The site on this HTH HARE-type domain-containing protein from Nocardioides posed a mixed chemical problem. Its helices exposed nonpolar side chains among acidic ones, with a strand and a proline-rich N-terminal stretch nearby, so a binder had to cover greasy surface while accommodating charges and backbone polar groups.

Target sequence: MPMPPPNPTTDGRSDPQTRHEVQQVVRALREEGPAPVTRLEEVLGARFWDDGRFEHAVAVALTEGLVRRGTDGALASS

Starting nanobody (VHH): QVQLVESGGGLVQPGGSLRLSCAASGFVFSNVGMSWVRQAPGEGFEWVSSIDEGGRTSDGDSAKGRFTTSRDDAKNTLYLQMSNLQPEDTGVYYCATSLEMHDILRFFSWGQGTQVTVSS

Here is the predicted structure of the unmutated complex.
């Protein structure tokens, strides 16, 4: 009986907190233009978010095509 | 909805080769990094390799010199070419979407895995 691996992020994409956090990421990039991750973290106060929430929001934004990551690693709104 | 489906596993003799595939759907495949992770019987998960959005690869200790990771964004498919397989490579191989920030690699969505068994 195989055990599935942990899936820490896929189930939270539609809940209101995740949608709000994704919206914050997208809005910040629209206002900032393309920005390194460190700049986005500063603007949004990511150090004060619960552990892993910021990274999850960025991952969801990327997977949904709301945000893209350039070859230099900077994020931009799509 | 994100869907990842691994295939290409099987039984192979020591020294043999296998090519694993991971078919992706339900998301913008070209925007995200991808990783291979394996789990041997009775063990935890071991990172095998990763490939970022731009095609740059990173290999774990187990993969160096023997495994090659590639992606075909037109086909939404991740590949793992394994060569010189040994019994310790036996396990279930998973593909996952991944994101590296500040040198920390995180995995977000996972497939159900494909079994690789290396035995004489």
């Amino acid at each position: 009986m195989p055990m599935p691996p942990p899936n820490p992020t896929t189930d939270g994409r539609s809940d209101p907190q995740t949608r709000h956090e994704v919206q914050q990421v997208v809005r910040a990039l629209r206002e900032e233009g393309p920005a390194p991750v460190t700049r986005l973290e500063e603007v949004l106060g990511a150090r004060f978010w619960d552990d892993g929430r910021f990274e999850h929001a960025v991952a969801v934004a990327l997977t949904e095509g709301l945000v893209r990551r350039g070859t230099d690693g900077a994020l931009a709104s799509s | 909805q994100v869907q990842l489906v691994e295939s290409g596993g099987g039984l192979v003799q020591p020294g043999g080769s296998l090519r694993l595939s991971c078919a992706a759907s339900g998301f913008v495949f070209s925007n995200v990094g991808m990783s291979w992770v394996r789990q041997a019987p009775g063990e935890g998960f071991e990172w095998v390799s990763s490939i970022d959005e731009g095609g740059r690869t990173s290999d774990g200790d187990s993969a160096k010199g023997r495994f090659t990771t590639s992606r075909d964004d037109a086909k939404n498919t991740l590949y793992l070419q394994m060569s010189n397989l040994q019994p310790e490579d036996t396990g279930v191989y998973y593909c996952a979407t991944s994101l590296e920030m500040h040198d920390i690699l995180r995995f977000f969505s996972w497939g159900q895995g494909t079994q690789v068994t290396v035995s004489s």

All structures and changes in binding were computed, and none was measured. Numbering ran sequentially along each chain and followed no antibody scheme. Every substitution was made in the binder and compared with the reference, the best design up to that point.

## Mutant 1: F108T

Flag on F108T: a large predicted affinity loss. In CDR3, F108 had packed against target T9, E55, H56 and A59, and its backbone had hydrogen-bonded to T9. Threonine gave no reliable complex, probably because it was too small to cover that patch.

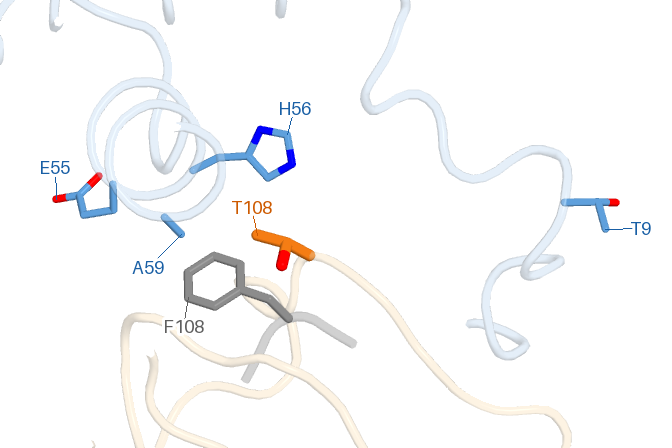
F108T near target T9, E55, H56 and A59, with the old side chain gray, the new one orange and target residues blue. Each close-up shows one of several predicted models, with close polar atoms joined by dashes; a bond that most other predictions lack is treated as absent in the text.

## Mutant 2: F108L

The F108L substitution severely compromised predicted affinity. Leucine kept the position nonpolar, yet the binder could not be placed with confidence. Hydrophobicity alone apparently did not replace the flat ring.

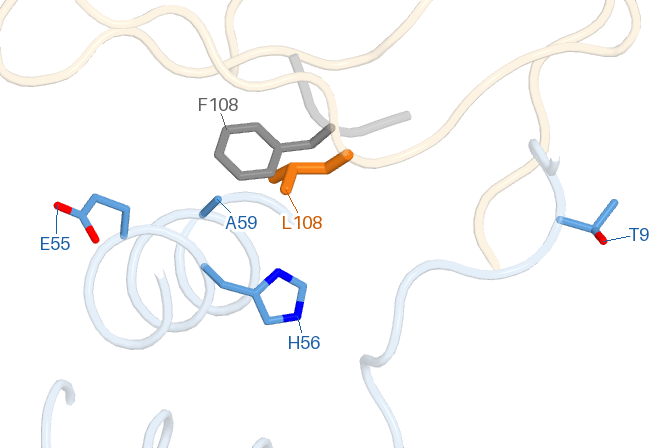
F108L near target T9, E55, H56 and A59.

## Mutant 3: S109N

With S109N introduced, computed affinity fell sharply. S109, in CDR3, had only grazed target T9. No dependable binding mode emerged with asparagine, and losing so marginal a contact did not explain the result.

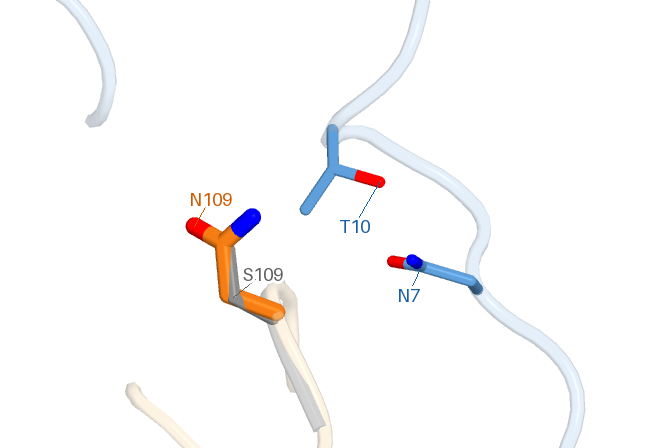
S109N laid onto the earlier design's pose, near target N7 and T10.

## Mutant 4: N31F

N31F greatly weakened modelled binding. In CDR1, N31 had hydrogen-bonded to the backbone of target L62 and V67. A phenyl ring could not make those bonds, which may be why the model settled on no trustworthy arrangement.

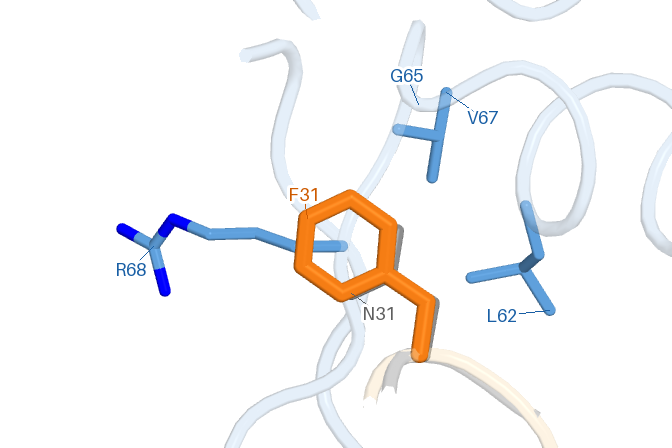
N31F laid onto the earlier design's pose, near target L62, G65, V67 and R68.

## Mutant 5: S109D

Flag on S109D: a large predicted affinity gain. Where serine had brushed target T9, aspartate formed a salt bridge with target R13. Asparagine, similar in size but neutral, had fared badly, so charge was the likely cause.

Elsewhere, binder R106 paired with target D51, binder F45 reached target P2, and binder M101 traded target E55 for V58. This mutant became the reference.

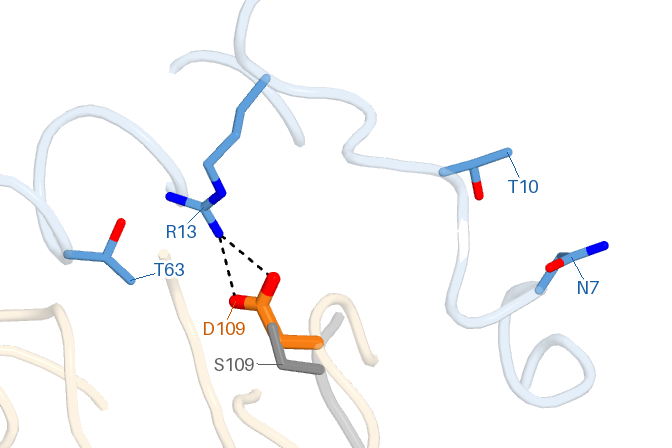
S109D near target N7, T10, R13 and T63.

## Mutant 6: N31Y

The N31Y substitution heavily compromised expected affinity. Tyrosine rested against target G65 but gave up the hydrogen bonds to the L62 and V67 backbone, and binder W110 lost target P2 and M3. Even with a hydroxyl, a ring seemed a poor substitute for the compact amide.

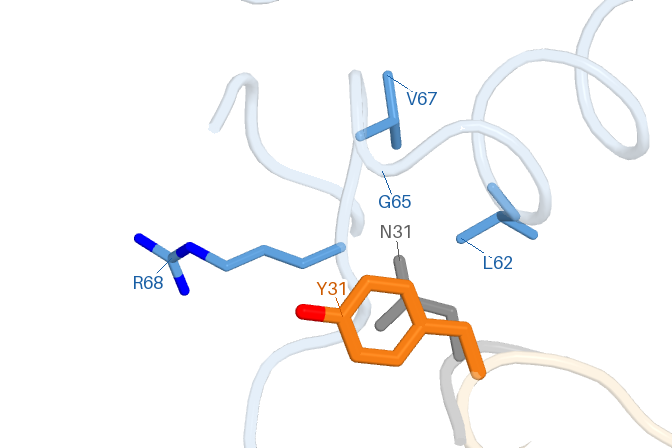
N31Y near target L62, G65, V67 and R68.

## Mutant 7: N31T

With N31T introduced, predicted affinity dropped steeply. Threonine kept the hydrogen bond to the target L62 backbone but lost the one to V67. Together with the aromatic variants, this suggested that the position needed to bridge both residues.

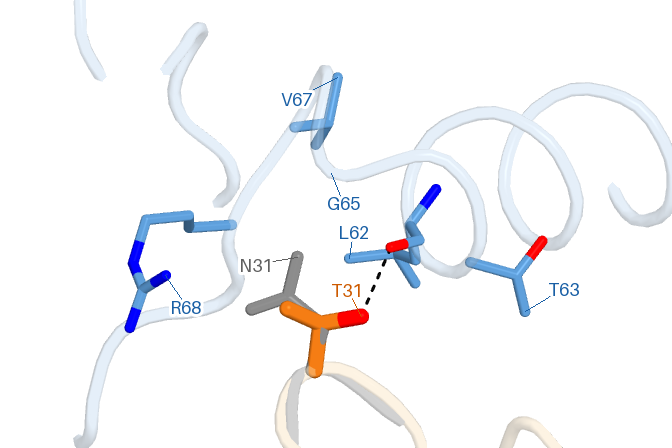
N31T near target L62, T63, G65, V67 and R68.

## Mutant 8: V32S

V32S weakened computed binding by a wide margin. This CDR1 valine had lain against target L62 and T63, and serine yielded no convincing complex. A small polar group presumably left that nonpolar surface poorly covered.

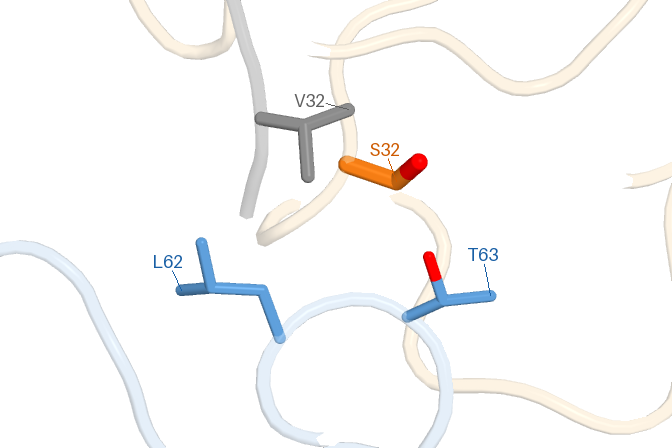
V32S near target L62 and T63.

## Mutant 9: L99G

Flag on L99G: a large predicted affinity loss. L99, in CDR3, had touched target V58, A59 and R69, whereas the glycine mutant could not be positioned reliably. Glycine both removed the side chain and freed the backbone, and this mutant could not separate those effects.

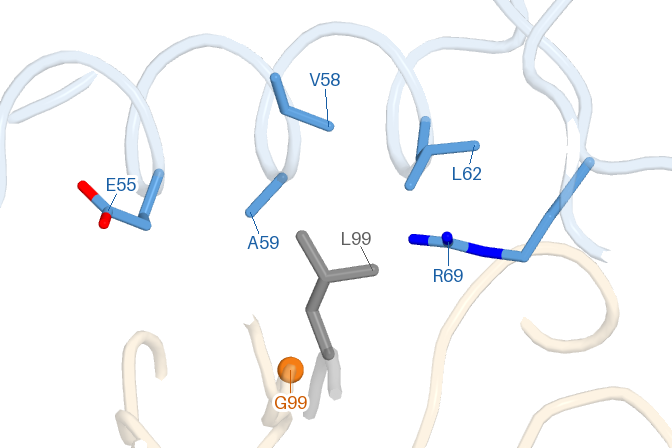
L99G near target E55, V58, A59, L62 and R69.

## Mutant 10: R106Y

The R106Y substitution boosted predicted affinity. In CDR3, tyrosine kept arginine's packing against target E55 but gave up the salt bridge to D51. Binder N31 gained packing on target L62, while binder F45, F107 and W110 all lost target P2. These contacts offered no clear reason for the gain. The mutant became the reference, carrying S109D+R106Y.

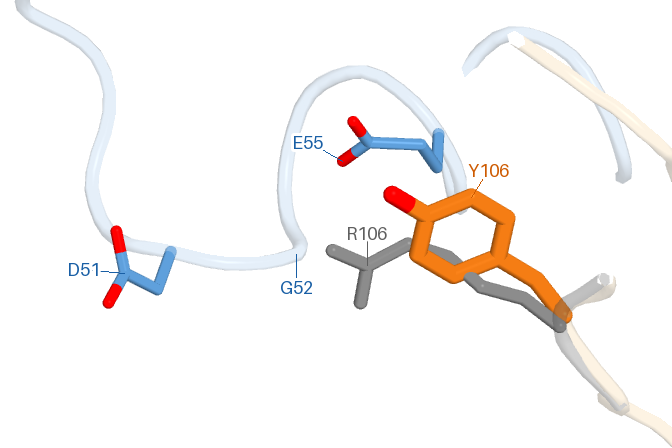
R106Y near target D51, G52 and E55.

## Mutant 11: V32Y

With V32Y introduced, modelled affinity fell a long way, and the binder's placement became uncertain. Tyrosine was probably too bulky for the space that valine had occupied against target L62 and T63.

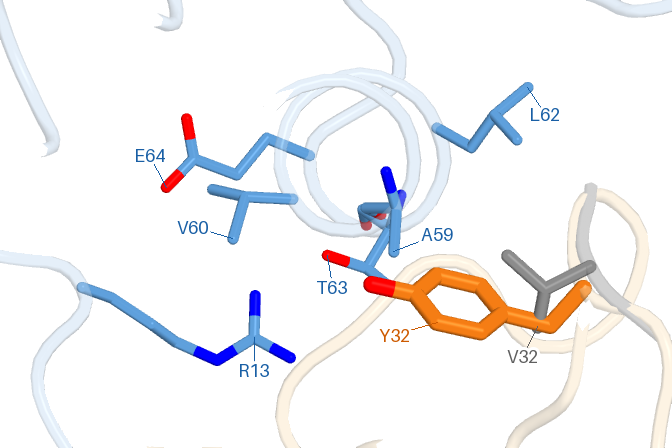
V32Y laid onto the earlier design's pose, near target A59, V60, L62 and T63.

## Mutant 12: F108M

F108M greatly weakened predicted binding. Methionine still met target H56 and A59 but no longer E55, and binder V2 lost target R13. Like leucine, a flexible nonpolar chain appeared unable to reproduce the ring's fit.

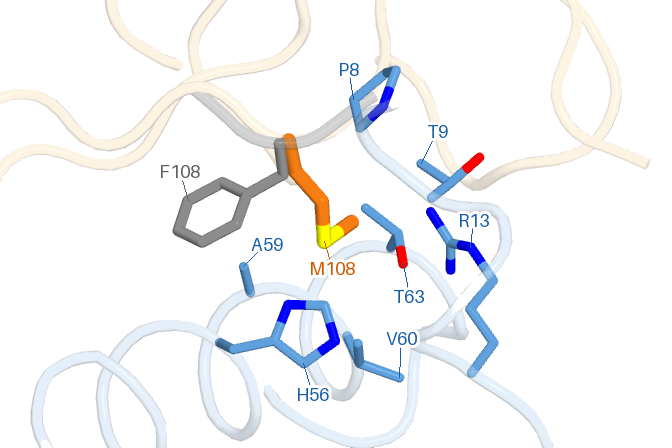
F108M near target R13, H56, A59 and V60.

## Mutant 13: V32I

Flag on V32I: a predicted affinity gain. Isoleucine kept target T63 and contacted A59 in place of L62. Binder L99 picked up L62, while binder M101 lost target V37. Given the serine and tyrosine results, a slightly larger aliphatic group seemed to fill this space without crowding it. The reference now carried S109D+R106Y+V32I.

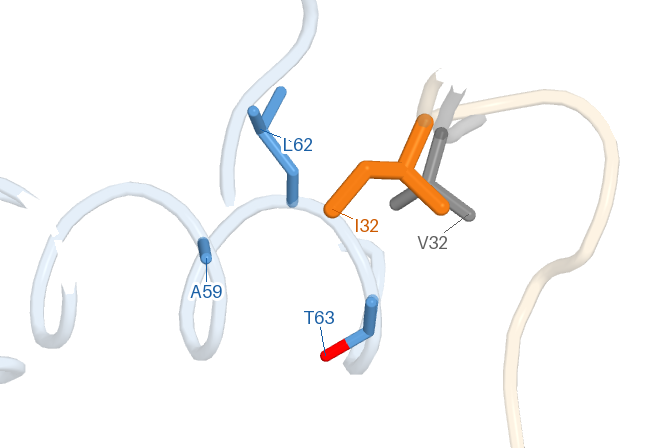
V32I near target A59, L62 and T63.

## Mutant 14: Y106R

The Y106R reversion spared predicted affinity. Arginine retained packing on target E55 and restored the D51 salt bridge. Binder E53 also met target R69, and binder M101 regained target V37. Tyrosine's earlier advantage did not show in this background, so it may have been modest or dependent on context. The reference kept Y106.

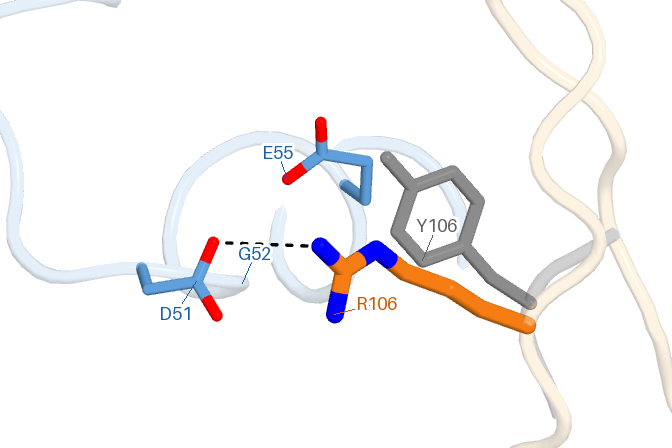
Y106R near target D51, G52 and E55.

## Mutant 15: L99F

With L99F introduced, computed affinity fell. Leucine had contacted only target L62 in this reference, whereas phenylalanine also reached V58 and R69. Binder M101 shifted from target V58 to V37. The ring may have crowded its neighbour, and broader contact did not mean a better fit.

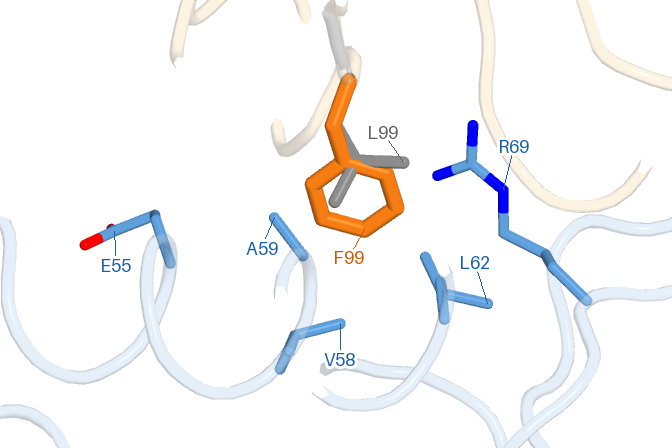
L99F near target E55, V58, A59, L62 and R69.

## Mutant 16: H102Y

H102Y had no appreciable effect on predicted binding. In CDR3, tyrosine preserved histidine's hydrogen bond and packing with target E41 and extended to V37 and T38, while binder M101 lost target V58. Either polar ring seemed able to serve the glutamate. The reference kept H102.

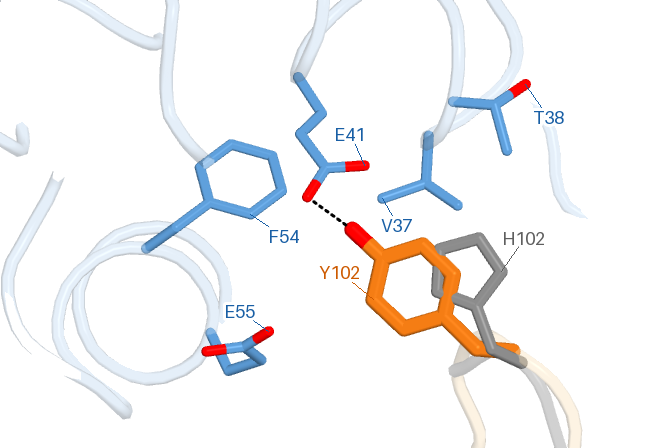
H102Y near target V37, T38, E41, F54 and E55.

## Mutant 17: F108Y

Flag on F108Y: a predicted affinity loss. Tyrosine kept target H56 and A59 and added a hydrogen bond to the H56 backbone, but lost E55. Binder L99 also lost target L62. The penalty was milder than for the non-aromatic replacements, suggesting that the ring mattered and that the hydroxyl disturbed its seating.

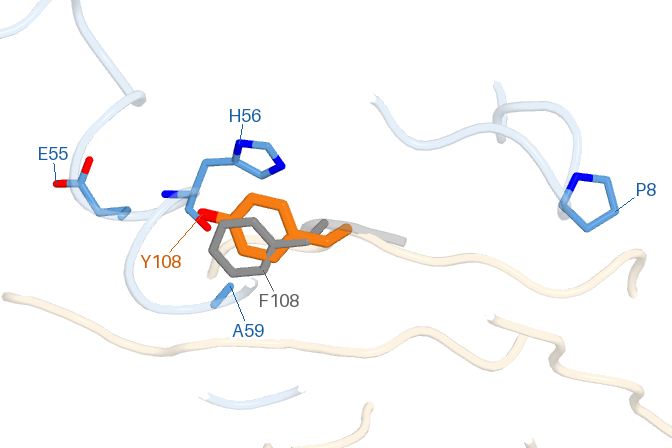
F108Y near target P8, E55, H56 and A59.

## Mutant 18: L99A

The L99A substitution left expected affinity about the same. Alanine gave up target L62 and only skimmed R69, while binder M101 gained target V37 and binder H102 gained target E55. Leucine's packing thus looked dispensable here. The earlier glycine penalty may have reflected backbone flexibility, although it arose in a different background. The reference kept L99.

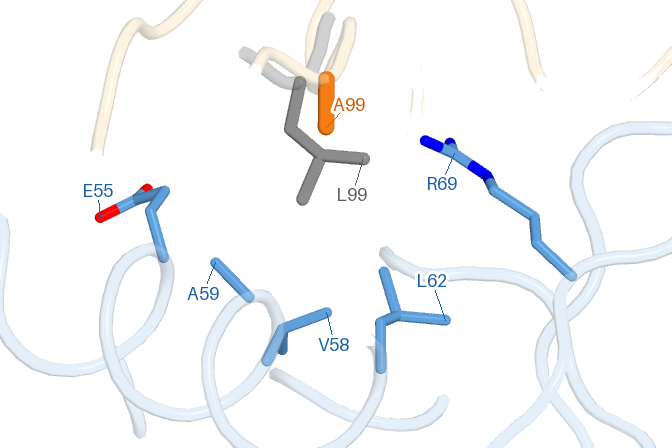
L99A near target E55, V58, A59, L62 and R69.

## What the predictions favored

The best design was mutant 13, carrying V32I+R106Y+S109D. Its predicted binding was far better than that of the starting nanobody, and its interface was modelled with confidence.

Final sequence: QVQLVESGGGLVQPGGSLRLSCAASGFVFSNIGMSWVRQAPGEGFEWVSSIDEGGRTSDGDSAKGRFTTSRDDAKNTLYLQMSNLQPEDTGVYYCATSLEMHDILYFFDWGQGTQVTVSS

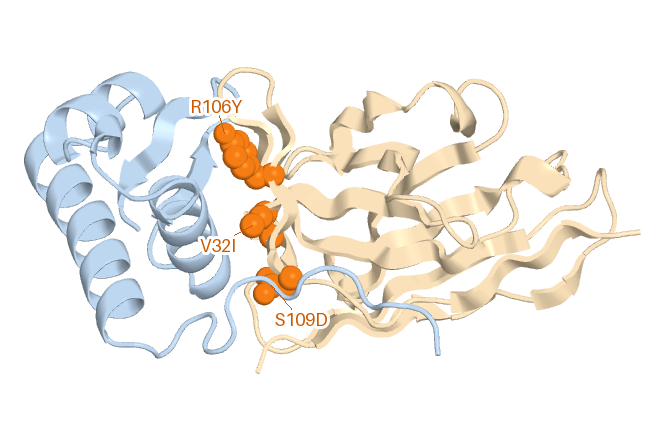
The final complex, with the target pale blue, the binder pale orange and the side chains changed by V32I+R106Y+S109D as orange spheres.

The predictions favored nonpolar cover on the target helix running from E55 to T63, flanked by precise polar contacts. In the binder, that meant phenylalanine at 108 against target E55, H56 and A59, and a medium branched aliphatic residue at 32, preferably isoleucine, against target A59 and T63. It also meant asparagine at 31 to bridge the target L62 and V67 backbone, and aspartate at 109 to pair with target R13, the source of the largest gain.

Other binder positions allowed more choice: leucine or alanine at 99, histidine or tyrosine at 102 opposite target E41, and tyrosine or arginine at 106 against target E55. Binder V28 and E100 supplied backbone hydrogen bonds to target T63 and R69, and binder M101 lay on target F54, E55 and V58, but these positions were never varied.

The predictions disfavored every tested replacement of binder N31 or F108, serine or tyrosine at 32, glycine or phenylalanine at 99, and a neutral amide at 109. Extra contacts alone were no assurance of better predicted binding.